A surface that mixes hydrocarbon with charge poses a double problem for a binder, which must cover the nonpolar groups while leaving the polar ones either in water or with a partner. The surface here belongs to a structural protein from Fremauxvirus, and the binder is a nanobody. All structures and binding changes described are computed predictions, not observations.

The target sequence is: MAEDTTKILDEVKSGIGFSSTISENDVSFDGDLIPIIDGCLGELYQKGVGTPYPNRLMKNKRLTWDTFFGSDETHDRSDAILYVITKTKILFDPPLPATMNAMIEASREALWRAGVEFDIL

The starting nanobody is: EVQLVESGGGLVQPGGSLRLSCAASGRTSNVIDMGWFRQAPGKGRELVASIAVGSGRTYYPDSVEGRFTISRDNAKRMVYLQMNSLRAEDTAVYYCAALELSSDFELKVYWGQGTQVTVSS

Co-folded model of the target and the binder:
């Protein structure tokens, strides 16, 4: 991926729908979102993706994807990012039951694919 | 596990109001959605209101839209259903429900014992 200075919190907010219905300057949900996203980042790290504490939103609300992934520019980040966005959406603002299982499976598959991608020597 | 206890049901005249309460206890950290269902005699259980734990987004079917309001008190782990402009058709047993998503991506629904609401003149 080209240089990615995008803040994780901003991209996740956009991915779960804030930009279409809620101002991006609205920080009222940050206290709820940060623990969820940090949990997702921790899970990625346990799968070998990204970096350990303290590269977490709890310590740096302005954390970027580049900082989380570290110097590793050789791997495709798209499945890891998809996992974080979809899991956060499910936990923060779950879809109706008809859509729920499909989104859960998409997020589960993204986490698995991210782990495989970053396990390549 | 989650335990749910409803209260506030009773007998009310058409056009009247009731407020149902649901107290949640136990391991609630993985609960993502809470709601109220109802079951009239000889009918299936139907959703009447839900609220996302994170975002606070609510959902109502057309049959109660504008008359029922779900709300949540995070500090007290309480969920409420305000029912206004009640009709005979609203007569049912009302159940509180909680939707849990485990870290293993498994969904589970917890139910309360139910509280009777009767609307008759």
């Amino acid at each position: 991926m080209a240089e990615d200075t995008t803040k994780i919190l901003d991209e996740v907010k956009s991915g779960i729908g804030f930009s279409s219905t809620i101002s991006e300057n609205d920080v009222s949900f940050d206290g709820d979102l940060i623990p969820i996203i940090d949990g997702c980042l921790g899970e990625l790290y346990q799968k070998g993706v990204g970096t350990p504490y303290p590269n977490r939103l709890m310590k740096n609300k302005r954390l970027t994807w580049d900082t989380f992934f570290g110097s590793d520019e050789t791997h495709d980040r798209s499945d890891a990012i998809l996992y974080v966005i979809t899991k956060t959406k499910i936990l923060f603002d779950p879809p109706l039951p008809a859509t729920m299982n499909a989104m859960i499976e998409a997020s589960r598959e993204a986490l698995w694919r991210a782990g495989v991608e970053f396990d390549i020597l | 596990e989650v335990q749910l206890v409803e209260s506030g049901g009773g007998l009310v005249q058409p056009g009247g109001s009731l407020r149902l309460s649901c107290a949640a206890s136990g391991r609630t950290s993985n609960v993502i959605d809470m709601g109220w269902f109802r079951q009239a005699p000889g009918k299936g259980r139907e959703l009447v209101a839900s609220i996302a734990v994170g975002s606070g987004r609510t959902y109502y079917p057309d049959s109660v839209e504008g008359r029922f309001t779900i709300s949540r008190d995070n500090a007290k782990r309480m969920v409420y259903l305000q029912m206004n402009s009640l009709r005979a058709e609203d007569t049912a047993v009302y159940y509180c429900a909680a939707l849990e998503l485990s870290s293993d991506f498994e969904l589970k629904v917890y139910w309360g014992q139910g509280t009777q609401v009767t609307v008759s003149s």

Numbering runs sequentially along each chain rather than by an antibody scheme. The site comprises helical residues and a loop from target D93 to L96. Each candidate makes one substitution in the working design, the best so far, and is compared with it.

Carrying D104F in CDR3, the modelled complex appears less stable. The aspartate only grazes target R108, and the phenylalanine variant has no reliable placement. So slight a contact does little to explain the loss.

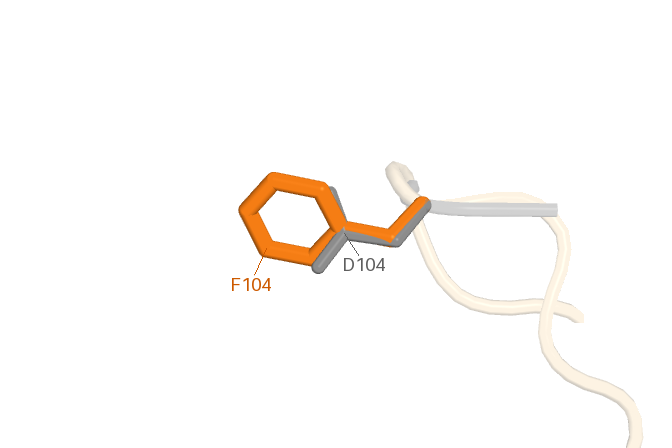
D104F, with no target residue near enough to draw; close-ups show old side chains in gray, new ones in orange and target residues in blue. Only one of the repeated predictions is pictured each time, with dashes for its possible hydrogen bonds; the text counts only contacts that most of the models share.

With F105Q in CDR3, the nanobody is expected to bind much less strongly. The phenylalanine lies against target Y83, K87, I104, S107 and R108, with a backbone hydrogen bond to R108. Glutamine yields no dependable structure, probably because a flexible amide cannot replace a broad nonpolar ring.

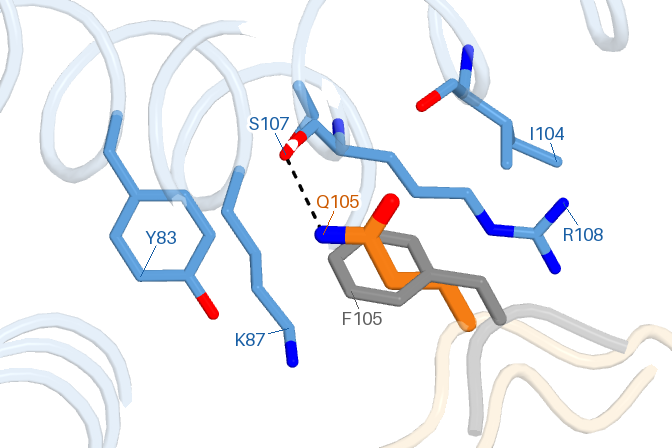
F105Q beside target Y83, K87, I104, S107 and R108.

As a result of S55T in CDR2, much predicted affinity is lost. The serine rests on target F92 and D93, hydrogen bonds to D93, and makes a backbone-to-backbone bond with F92. Threonine keeps a hydroxyl, yet its complex is uncertain, suggesting little room for the added methyl.

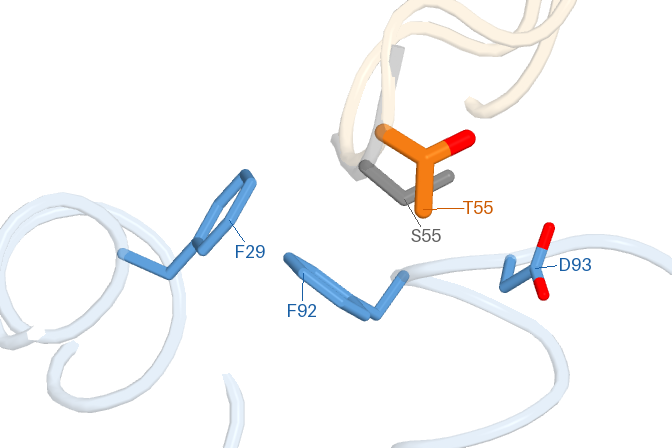
S55T beside target F29, F92 and D93.

Predicted affinity for I32N, in CDR1, is severely compromised. Isoleucine nestles against target L91 and P94, whereas asparagine leaves the binding geometry unresolved. Those two hydrocarbon side chains offer an amide no hydrogen bonds, a likely source of the penalty.

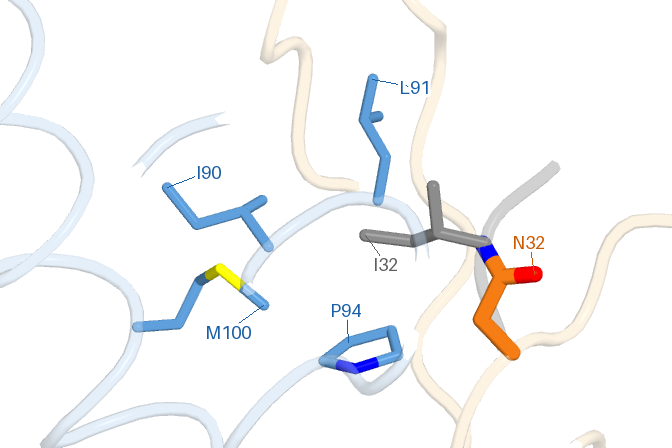
I32N beside target I90, L91, P94 and M100.

In silico, the affinity of the CDR3 variant L107Y declines sharply. Leucine touches target I104, and tyrosine gives no trustworthy arrangement. A wide, rigid ring may fit this spot poorly.

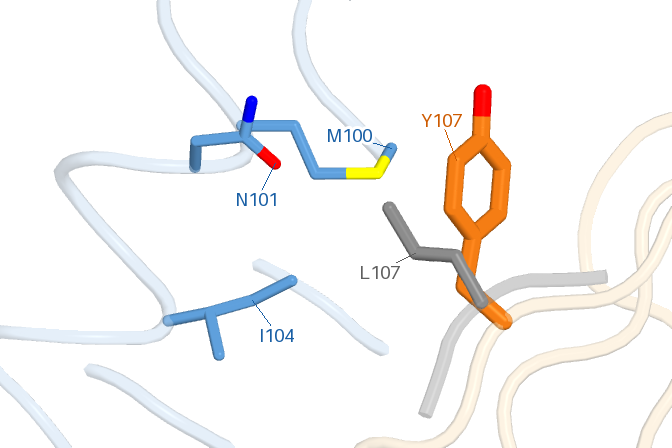
L107Y beside target M100, N101 and I104.

The complex carrying S55G appears far less stable in the model, which cannot place it with confidence. Glycine relieves any crowding, but removes the hydroxyl available to target D93 and loosens the backbone that pairs with target F92. Smallness alone seems insufficient.

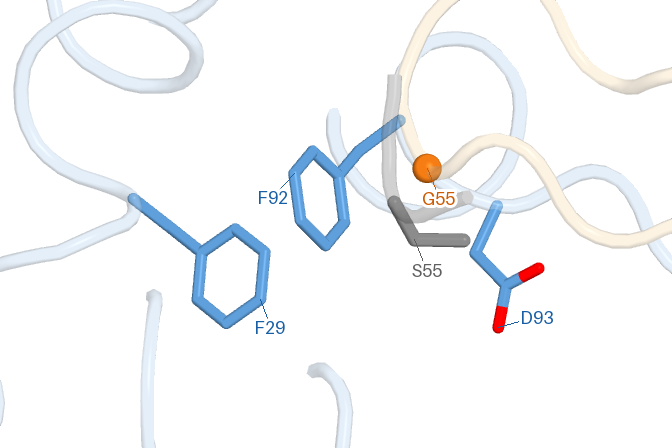
S55G beside target F29, F92 and D93.

Given L107R, the nanobody is predicted to bind more strongly. Leucine's contact with target I104 gives way to packing on target M100 and a hydrogen bond to target N101. Arginine plausibly suits this mixed patch because it carries hydrogen bond donors on a flexible hydrocarbon stem. The rest of CDR3 adjusts too: binder S103 gains a backbone hydrogen bond to target K87, and binder F105 replaces binder L101 against target I90. L107R joins the working design.

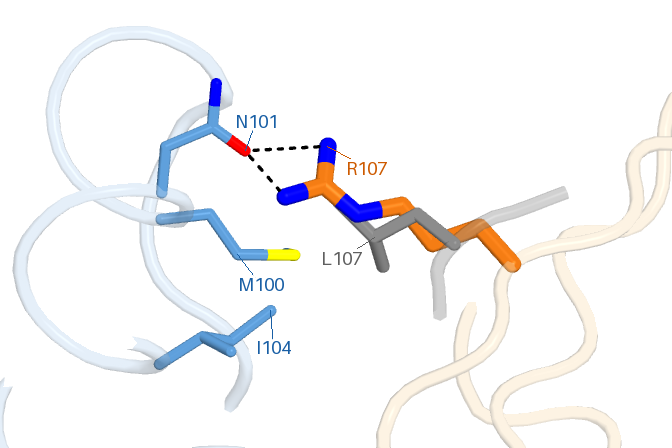
L107R beside target M100, N101 and I104.

A52E, in CDR2, costs a great deal of computed affinity. Alanine sits against target P94, and no credible complex emerges with glutamate. A longer, negative side chain may both crowd the proline and repel the adjacent target D93.

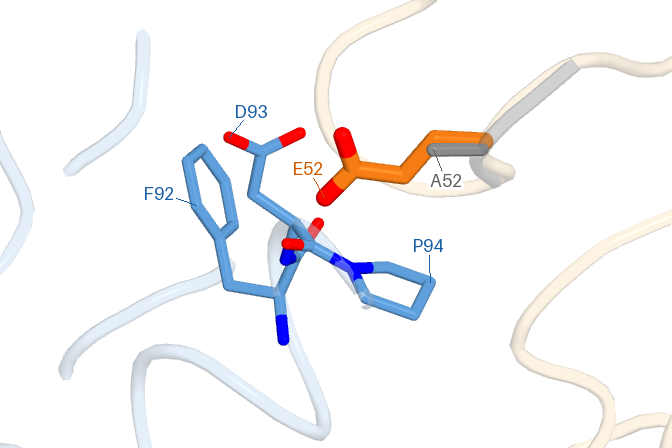
A52E, laid onto the earlier design's pose, beside target F92, D93 and P94.

For S55V, modelled affinity is badly compromised and the docking is uncertain. Valine branches like threonine and has no hydroxyl to offer target D93, so it probably combines crowding with a lost hydrogen bond.

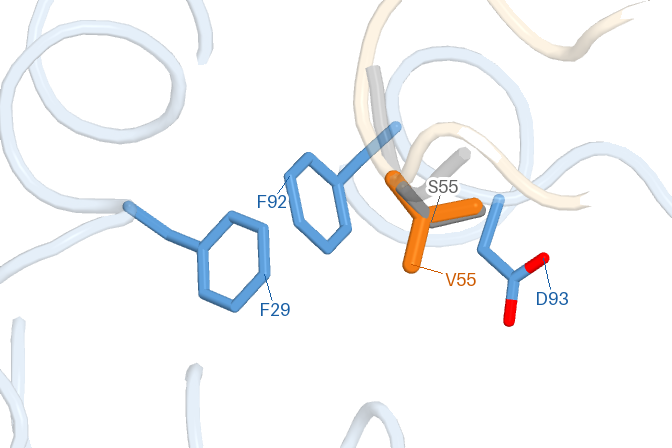
S55V beside target F29, F92 and D93.

The S55Y variant falls far below the working design in predicted affinity, again without a reliable structure. Tyrosine holds its hydroxyl much farther from the backbone than serine does. Together, the substitutions here suggest that the target's F92 and D93 require both a compact residue and a well-placed donor.

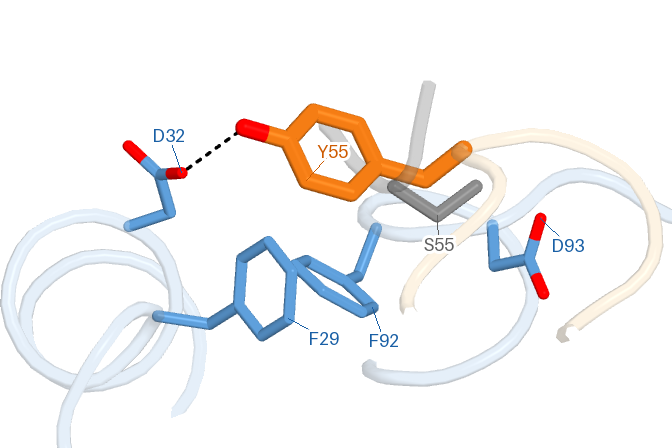
S55Y beside target F29, D32, F92 and D93.

With G54L in CDR2, the computed complex appears more stable. Glycine merely brushes target F29, D32 and F92, while leucine packs against D32 and F92, apparently filling unused space. Binder R107 loses its contact with target M100, but the net change is favorable, and G54L is carried forward.

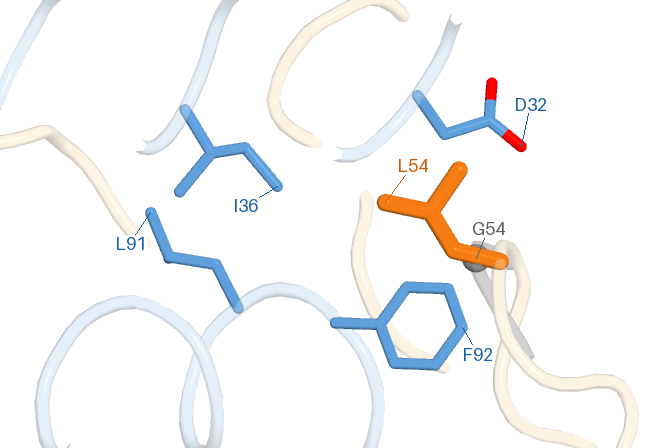
G54L beside target D32, I36, L91 and F92.

If the nanobody takes L101F in CDR3, it is expected to bind less strongly. Leucine at this stage touches only target L91, whereas phenylalanine reaches target I90, L91 and I104. Binder I32 also gains target I90, while binder F105 exchanges I90 for target Y83. The wider contact does not explain the decline, though the rigid ring may disturb its neighbors.

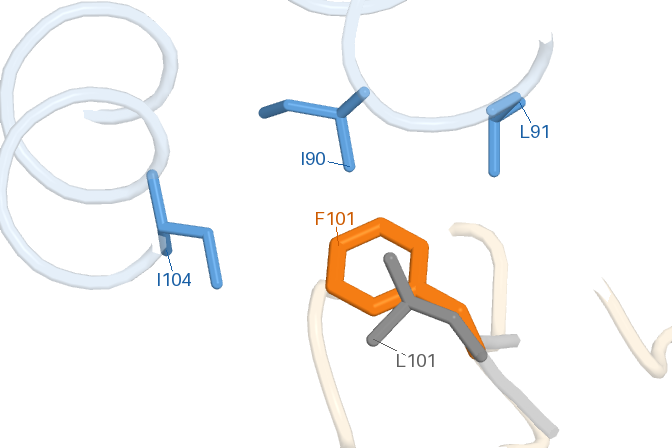
L101F beside target I90, L91 and I104.

Through R107Y, a large share of predicted affinity is lost. Arginine's hydrogen bond to target N101 has no identifiable replacement, since the variant cannot be positioned reliably. Tyrosine thus fares poorly here against both leucine and arginine.

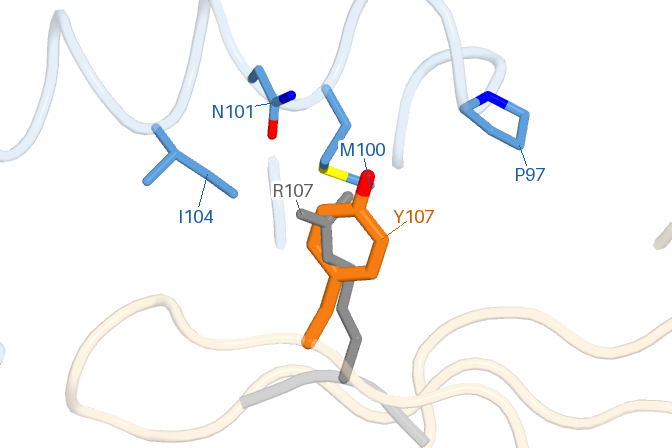
R107Y beside target P97, M100, N101 and I104.

Computed affinity for I32L is heavily compromised. Isoleucine bridges target L91 and P94, but leucine keeps only L91. Because the two are isomers, the result suggests that this position depends on where the side chain branches as well as on its nonpolar character.

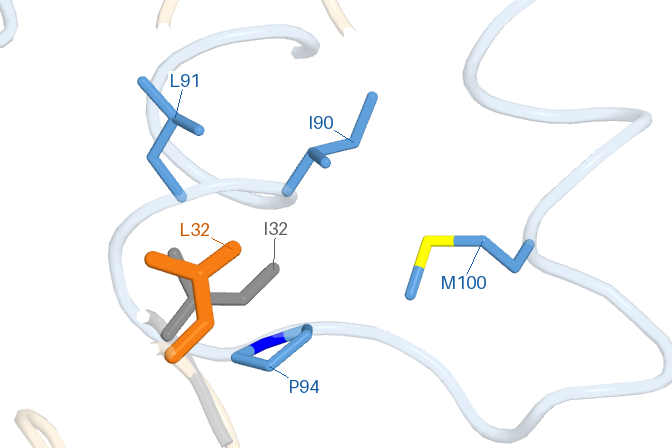
I32L beside target I90, L91, P94 and M100.

In silico, the L101M variant improves in affinity. Methionine retains leucine's contact with target L91 and adds target I90, with no recorded change elsewhere. Its unbranched, pliable chain may extend the packing without the rearrangement that accompanies phenylalanine. L101M enters the working design.

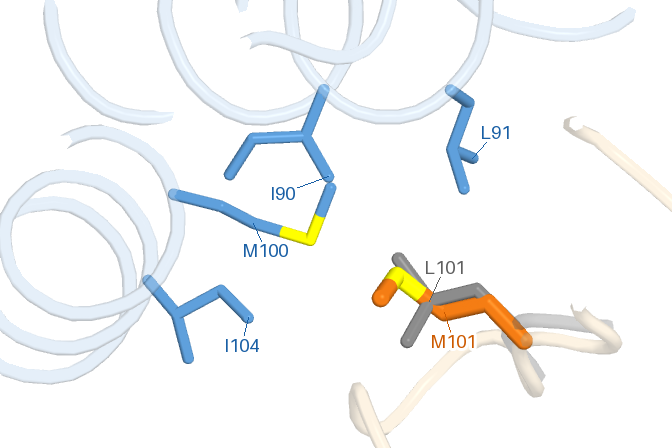
L101M beside target I90, L91, M100 and I104.

Carrying F105W, the predicted complex appears less stable. Tryptophan keeps phenylalanine's contacts with target K87, I90, I104 and R108 but loses target S107. The larger ring system seems to seat less well, although it costs less than glutamine does.

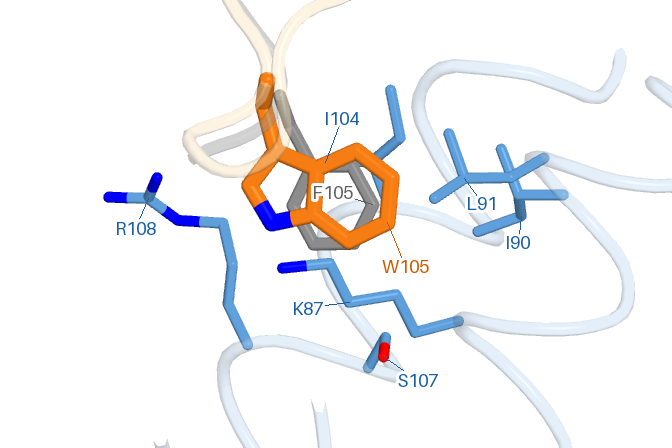
F105W beside target K87, I90, L91, I104, S107 and R108.

With D104E, binding is expected to be much weaker. Aspartate lies at the fringe of target R108, but with glutamate the nanobody shifts, and the new carboxylate sits near target E43. Repulsion between like charges may contribute, though it is unclear why one extra methylene moves the binder.

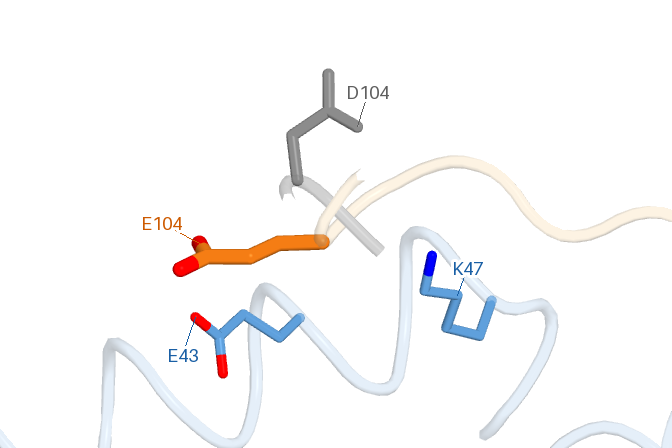
D104E beside target E43 and K47, with the old binder laid onto the new pose.

The best design overall combines G54L, L101M and L107R. It is predicted to bind far better than the starting nanobody, with moderate confidence in the modelled interface.

Its sequence is: EVQLVESGGGLVQPGGSLRLSCAASGRTSNVIDMGWFRQAPGKGRELVASIAVLSGRTYYPDSVEGRFTISRDNAKRMVYLQMNSLRAEDTAVYYCAALEMSSDFERKVYWGQGTQVTVSS

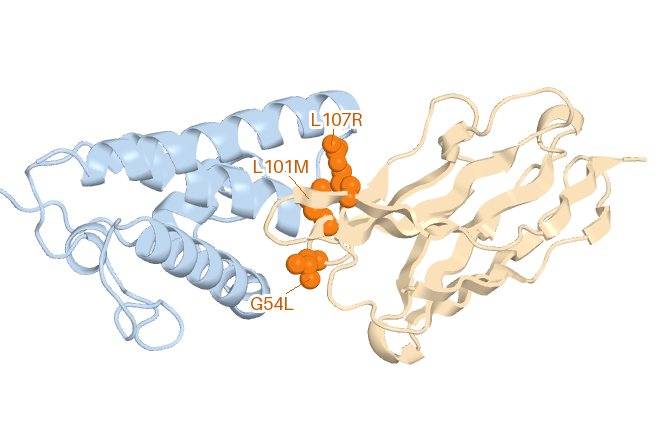
The final complex, with the target pale blue, the binder pale orange and side chains that differ from the start as orange spheres.

The predictions favor a binder that fits closely around the target's I90 to P94 stretch. Binder position 32 needs isoleucine to span target L91 and P94, position 52 does better with small alanine than with glutamate, and position 55 needs serine's compact hydroxyl beside target D93. Binder R57 forms a salt bridge to that same aspartate, while binder D33 and Y59 cover target P94 and L96, although these three remain untested. Added nonpolar contact is favored from leucine at binder 54, against target F92, and from flexible methionine at binder 101, against target I90 and L91.

On the helical surface, the predictions favor phenylalanine at binder 105, lying among target K87, I90, I104, S107 and R108, and arginine at binder 107, donating to target N101. Aspartate is best retained at binder 104 despite its scant contact. They disfavor amides at the nonpolar anchors 32 and 105, glutamate at 52 or 104, new aromatic rings at 55, 101, 104 or 107, and a larger ring at 105. Even conservative substitutions can be costly where the fit is already close.